# A minibinder on the strands of a bS18 acetyltransferase

The surface this binder covers is a patch of β-strands and neighboring loops, where hydrophobic side chains lie among charged ones. It belongs to the [ribosomal protein bS18]-alanine N-acetyltransferase of Micrococcaceae, and the binder has 74 residues. All structures and outcomes here are computed, so every verdict on binding is a prediction from a modeled interface, not a measurement.

Target sequence: MSVELRAMTAGDIPAVHQLETELFPEDAWPLAGFESELAQADTRKYWVYEDEGRVIGYAGLCTVLPISDVQTIAISPEYQGQGLGRKMMNLLIDTARELKALDVMLEVRFDNPTAINLYESLGFTTIHRRPRYYKGGIDALIMRLQLEKETNA

Starting binder: MTREELRRLVKRELKEFIEAHGLVDATAEEVYEAFLEAKDKSGDPEYERVHFFLKGYGSEEFLEEVLRELRAAQ

In silico complex, binder last:
Amino acid sequence: MSVELRAMTAGDIPAVHQLETELFPEDAWPLAGFESELAQADTRKYWVYEDEGRVIGYAGLCTVLPISDVQTIAISPEYQGQGLGRKMMNLLIDTARELKALDVMLEVRFDNPTAINLYESLGFTTIHRRPRYYKGGIDALIMRLQLEKETNA
Amino acid sequence: MTREELRRLVKRELKEFIEAHGLVDATAEEVYEAFLEAKDKSGDPEYERVHFFLKGYGSEEFLEEVLRELRAAQ
């Protein structure tokens, strides 16, 4: 497999945005959204998957201690089902652990069982449901991975 | 910090936000909406932390508690 995982740079943004619009035609971030995320380097970290110069996936994490939040994660359909999503999620989780976060959090469409199953297999559990969070009235599940066990205070 | 310490920090920051924006008499929903707007304009990591807490641990009951405490202190 020639797929390489590396830090996202500003030069990647046009390709990332093109993939974003193909994958999320109703909920795509605008190009400026990715620019804003990369400009906030103190709290944001972003990566791309590259296959022979072509961006085929990306993800981003925002950490404001004690919480890390997965901002986005996407893999081109052609490359899905090959463990790339799990590998990227492990990178995000390891990054949150290195930064000393207590929890990793994310939002996912309730009608996306493939993603939900992946997150559950990594130890995430659903802690909340936000009605009509996505365009078209689609609920989000809020999922959390505890990096440290909760204790009674 | 512990999760309980986070809860206390978030409560303090929300009280300051509510007072600074004249929202003591607002509903929890109005406070939440005003906070999201301020967060989106600010870029302040402290607002991101408050948002992460509210998104993950429930906003309505918690905000009602914050408002009750503020009103009781008047």
């Amino acid at each position: 497999m020639s797929v390489e995982l590396r830090a996202m740079t500003a030069g990647d943004i046009p390709a990332v945005h093109q993939l974003e619009t193909e994958l999320f035609p109703e909920d795509a971030w605008p190009l400026a959204g990715f620019e804003s995320e990369l400009a906030q380097a103190d709290t944001r970290k972003y990566w791309v998957y590259e296959d022979e110069g072509r961006v085929i996936g990306y993800a981003g994490l925002c950490t404001v201690l004690p919480i890390s939040d997965v901002q986005t994660i996407a893999i081109s359909p052609e490359y899905q089902g090959q463990g790339l999503g799990r590998k990227m999620m492990n990178l995000l989780i390891d990054t949150a652990r290195e930064l000393k976060a207590l929890d990793v959090m994310l939002e996912v469409r309730f009608d996306n069982p493939t993603a939900i199953n992946l997150y559950e297999s990594l130890g995430f559990t659903t802690i909340h449901r936000r009605p009509r969070y996505y365009k078209g009235g689609i609920d989000a599940l809020i999922m959390r991975l505890q990096l440290e066990k909760e204790t009674n205070a | 910090m512990t999760r309980e310490e986070l809860r206390r920090l978030v409560k303090r920051e929300l009280k300051e936000f509510i007072e600074a924006h004249g929202l003591v008499d607002a509903t929890a929903e109005e406070v939440y909406e005003a906070f999201l707007e301020a967060k989106d304009k600010s870029g302040d990591p402290e607002y991101e932390r408050v948002h992460f807490f509210l998104k993950g641990y429930g906003s309505e009951e918690f905000l009602e508690e914050v408002l009750r405490e503020l009103r009781a202190a008047q």

Binder helix 3 makes most of the contacts, while helix 1 brings L6 against target P66 and I67 and pairs R3 with target D103. Each step alters the baseline, meaning the best design so far.

## Helix 3 along the strands

Q: In step 1, what does R49K do in binder helix 3?

A: The substitution is computed to be unfavorable, and R49 stays. Arginine rests against target V64 and hydrogen-bonds to the backbone of target L65. Lysine keeps only the V64 contact, and binder P45 loses touch with that valine. The charge is unchanged, so arginine's reach and hydrogen-bonding geometry probably matter.

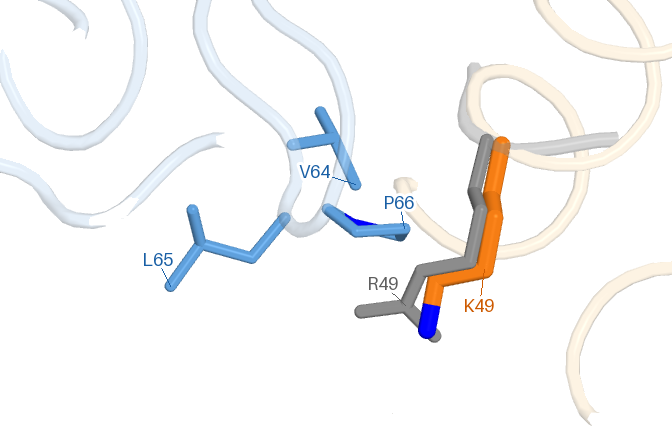
R49K near target V64, L65 and P66, with the old side chain gray, the new one orange and target residues blue. In every panel, a dashed line is a polar contact in that particular model; some don't hold up in repeat predictions, and the text doesn't count them.

Q: Step 2 makes L54M, further along the helix. What follows?

A: The result is computed to be neutral, so L54 remains. Either residue hydrogen-bonds to target R130 through its own backbone, which this side-chain swap leaves intact.

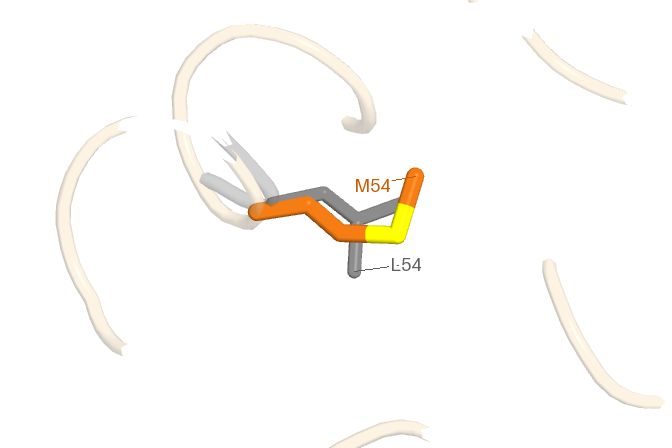
L54M, with no target residue close enough to draw.

Q: How do K55F and Y57W fare together in helix 3 at step 3?

A: The pair is computed to be unfavorable and is dropped. Binder K55 forms salt bridges with target D69 and E107. Phenylalanine lies against target E107, R130, Y133 and I142 but has no charge to offer. Tryptophan exchanges Y57's hydrogen bonds to target D103 and R144 for contact with target M105 and I127. Lost polar pairings plausibly outweigh the new packing, though neither substitution can be blamed individually.

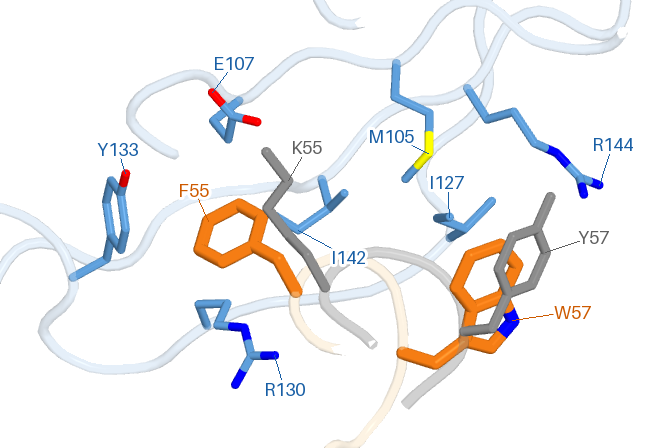
K55F and Y57W with target M105, E107, I127, R130, Y133, I142 and R144.

Q: What happens in step 4, with G56L between those two positions?

A: G56L is computed to be favorable and enters the baseline. Glycine only grazes the target, whereas leucine nestles against target I67, D103, M105, I127 and R144. Binder K55 gains contact with target M105, and the backbone of binder G58 bonds to target H128, although binder Y57 lets go of target R144. Filling a largely hydrophobic gap appears to repay that loss.

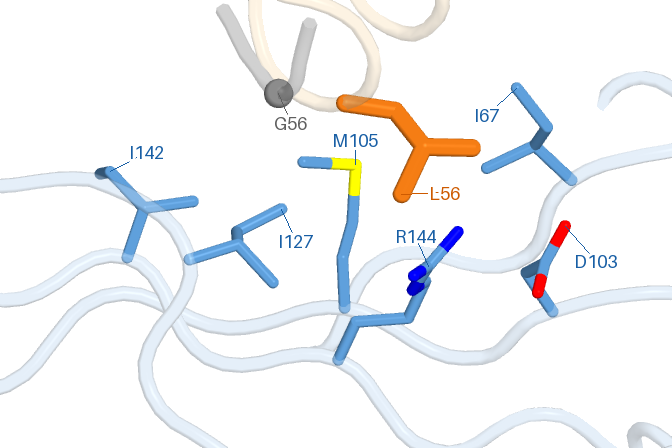
G56L among target I67, D103, M105, I127, I142 and R144.

## Helix 1 and the near end of helix 3

Q: Does R8E, a charge reversal in binder helix 1, matter in step 5?

A: Its computed effect is negligible, and R8 is retained. Neither side chain has a steady target contact, so no pairing across the interface is made or broken.

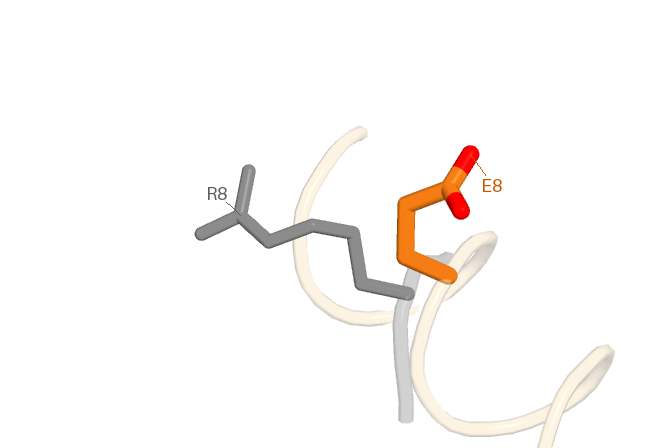
R8E, with no target residue near enough to show.

Q: Step 6 places P45L in binder helix 3. How does it compare?

A: This substitution is computed to be favorable and is carried forward. Proline and leucine both touch target V64, so the contacts alone do not explain the gain. The longer, more flexible leucine may cover the valine better.

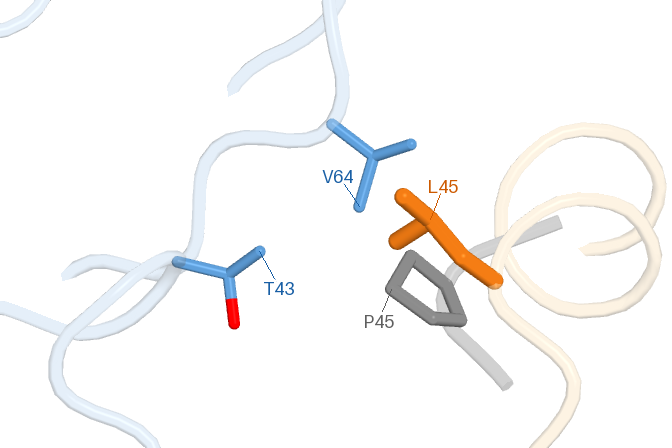
P45L beside target T43 and V64.

## Around target D69 and M105

Q: What comes of K55Y, in helix 3, at step 7?

A: It is computed to be strongly unfavorable, and K55 stays. Lysine bridges to target D69 and E107 while leaning on target M105. The tyrosine variant cannot be placed on the target reliably, so its contacts are uncertain. Removing the positive charge from between these acids is a likely cause.

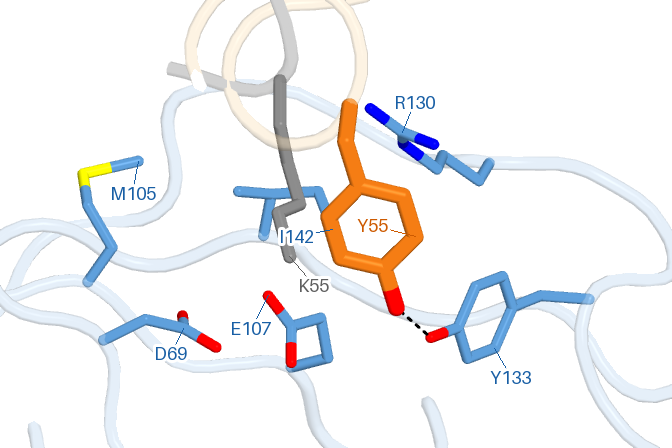
K55Y with target D69, M105, E107, R130, Y133 and I142.

Q: Step 8 combines L9F in helix 1 with F52L in helix 3. What is the result?

A: Together they are computed to be favorable, and both join the baseline. Binder position 9 has no lasting target contact before or after. At position 52, leucine keeps phenylalanine's contacts with target V64, I67, D69 and M105 but gives up target C62. Binder L56 also leaves target D103.

No added contact accounts for the gain. Leucine may fit more comfortably, or F9 may affect the binder's own packing, but the credit cannot be divided.

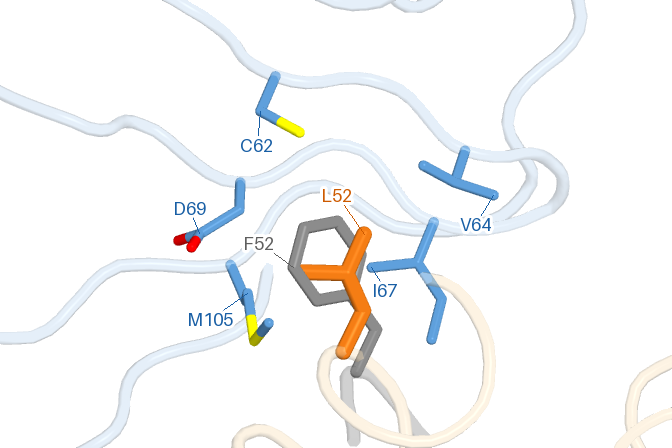
F52L against target C62, V64, I67, D69 and M105.

## The rim of the patch and the flanks of helix 3

Q: What do V10A in helix 1 and S59P in helix 4 do in step 9?

A: The combination is computed to be neutral and is not adopted. Binder position 10 stays clear of the target. Proline 59 brushes target R130, where serine had no steady contact, and binder L56 regains target D103. These marginal additions seem to count for little.

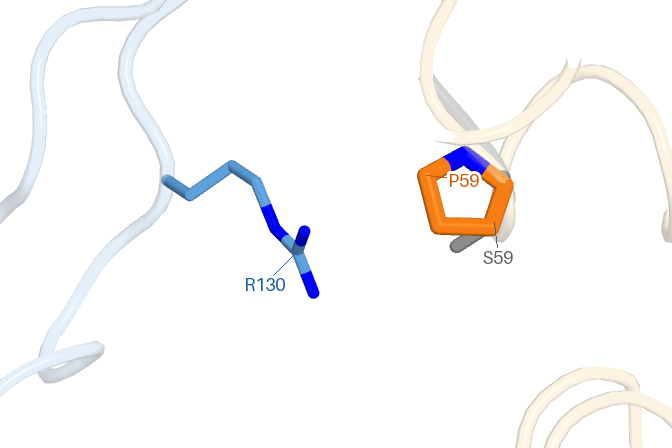
S59P near target R130.

Q: In step 10, R49K is paired with Y57H in helix 3. How do they fare?

A: The computed outcome is unfavorable, leaving the baseline unchanged. Lysine again touches target V64 without arginine's bond to the backbone of target L65. Binder Y57 by now only skims target D103, H128 and R144, and histidine holds no steady contact. Binder L56 picks up target D103. Given step 1, R49K could explain the decline, while the share of Y57H is unknown.

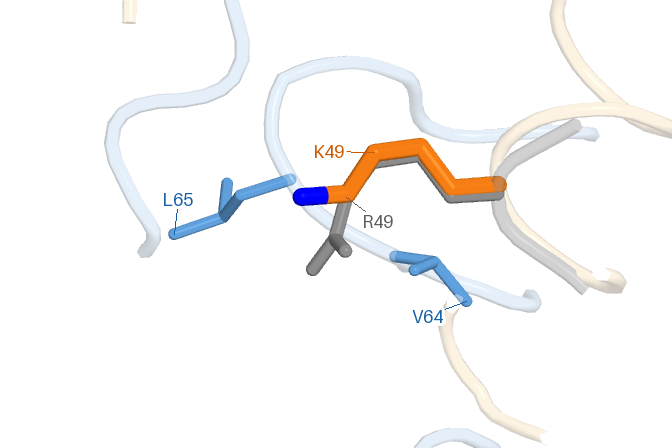
R49K beside target V64 and L65.

Q: Step 11 introduces H51Y in helix 3. What changes?

A: The design is computed to be about level with the baseline, which keeps H51. Neither ring engages the target steadily. Binder K55 adds close contact with target E107, already its salt-bridge partner, to no evident benefit.

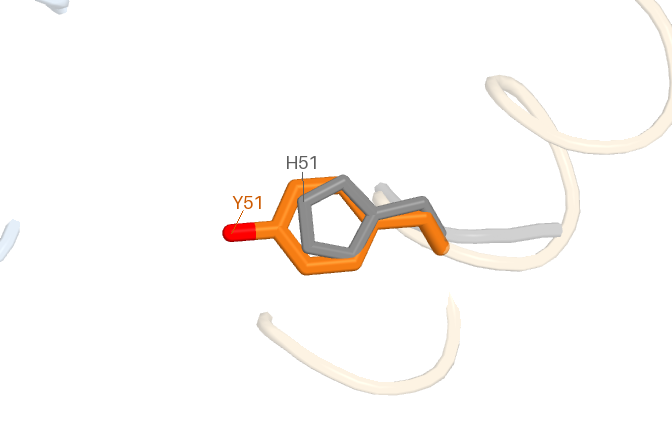
H51Y, with no target residue within drawing range.

Q: And L52V, at the neighboring position, in step 12?

A: Valine is computed to be strongly unfavorable, so L52 remains. Leucine spans target V64, I67, D69 and M105, while valine reaches only I67. The backbone bond from binder L56 to target H128 also disappears. Phenylalanine and leucine both cover this patch, which suggests valine is too short. Its β-branched shape is also less suited to a helix.

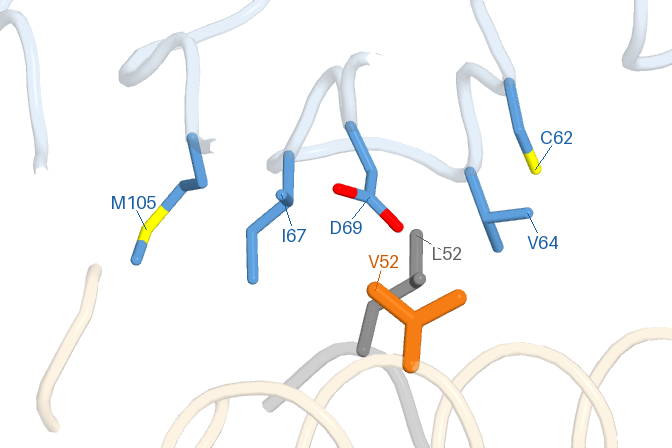
L52V with target C62, V64, I67, D69 and M105.

## Charged positions in helices 1, 2 and 3

Q: What is the effect of K41E, in binder helix 2, at step 13?

A: No appreciable change is computed, and K41 is kept. Neither lysine nor glutamate holds on to the target. Binder Y57 recovers its hydrogen bond to target R144, but with no overall gain.

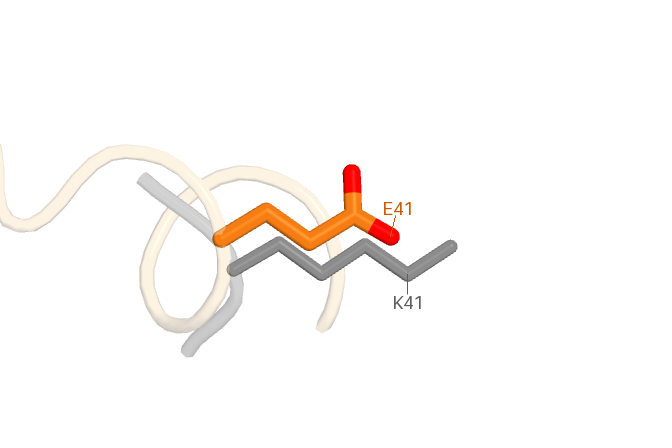
K41E, with no target residue close enough to appear.

Q: Step 14 reverses a charge the other way, with E19R in helix 1. What results?

A: This too is computed to be neutral, and E19 stays. The position lacks a stable target partner with either residue, which probably explains its tolerance.

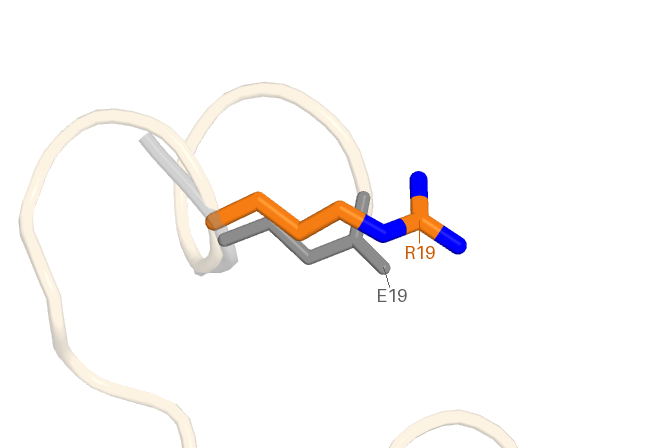
E19R, with no nearby target residue to draw.

Q: How does E48F, in helix 3, perform in step 15?

A: The swap is computed to be strongly unfavorable and is discarded. Glutamate forms a salt bridge with target R44. Phenylalanine instead lies against target R44, C62 and V64, while binder L56 gains target D103 and the backbone of binder Y57 bonds to target H128. The added contacts apparently cannot make up for leaving the arginine without its acidic partner.

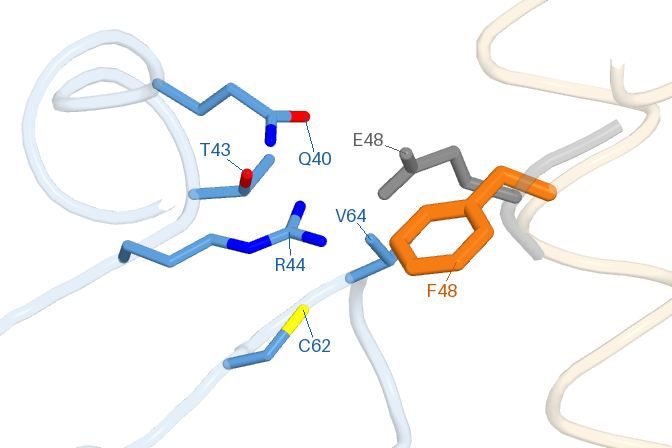
E48F near target Q40, T43, R44, C62 and V64.

Q: Step 16 makes K55Y on the baseline that now carries F9 and L52. What happens?

A: Once more it is computed to be strongly unfavorable, and lysine is retained. This time tyrosine can be placed. It lies against target E107, R130 and Y133 and hydrogen-bonds to Y133, but the salt bridges to target D69 and E107 are gone, and its backbone bond moves from target H128 to R130.

Its neighbors shift too. Binder L56 loses target I67, I127 and H128 and meets target D69, while binder Y57 settles on target M105 and I127. As steps 3 and 7 also suggest, an aromatic ring seems a poor replacement for this charge.

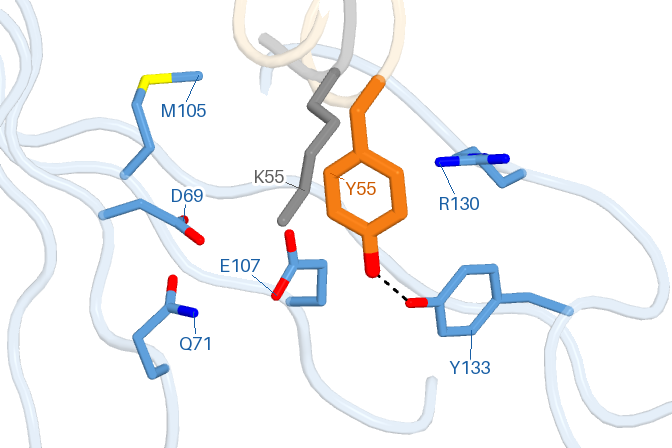
K55Y with target D69, Q71, M105, E107, R130 and Y133.

## The whole interface

The best design comes from step 8 and carries L9F, P45L, F52L and G56L. It is computed to be far more favorable than the start, and its interface is predicted with confidence.

Final binder: MTREELRRFVKRELKEFIEAHGLVDATAEEVYEAFLEAKDKSGDLEYERVHLFLKLYGSEEFLEEVLRELRAAQ

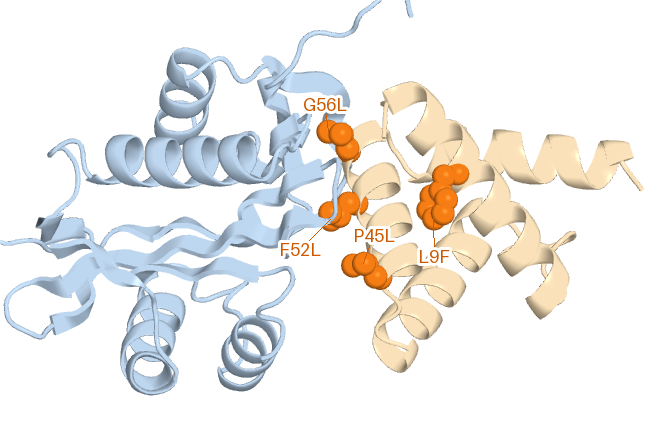
The final complex, with the target pale blue, the binder pale orange and side chains that differ from the start as orange spheres.

## What this target wants

The predictions favor a helix that lays leucines along the hydrophobic strands. Binder L45 meets target V64, L52 spans target V64, I67, D69 and M105, and L56 fills the space by target I67, M105 and I127. L52 is supported as a pair with F9.

Around these, the predictions favor specific polar partners: binder E48 for target R44, K55 for target D69 and E107, and R49 for the backbone of target L65. The backbones of binder residues 55, 56 and 58 also bond to target H128. In helix 1, R3 and L6 hold their contacts but are never varied.

The computed results argue against aromatic rings at binder positions 48 and 55, lysine at 49, a side chain as short as valine at 52, and glycine at 56. Charge reversals away from the interface, at binder positions 8, 19 and 41, make little predicted difference.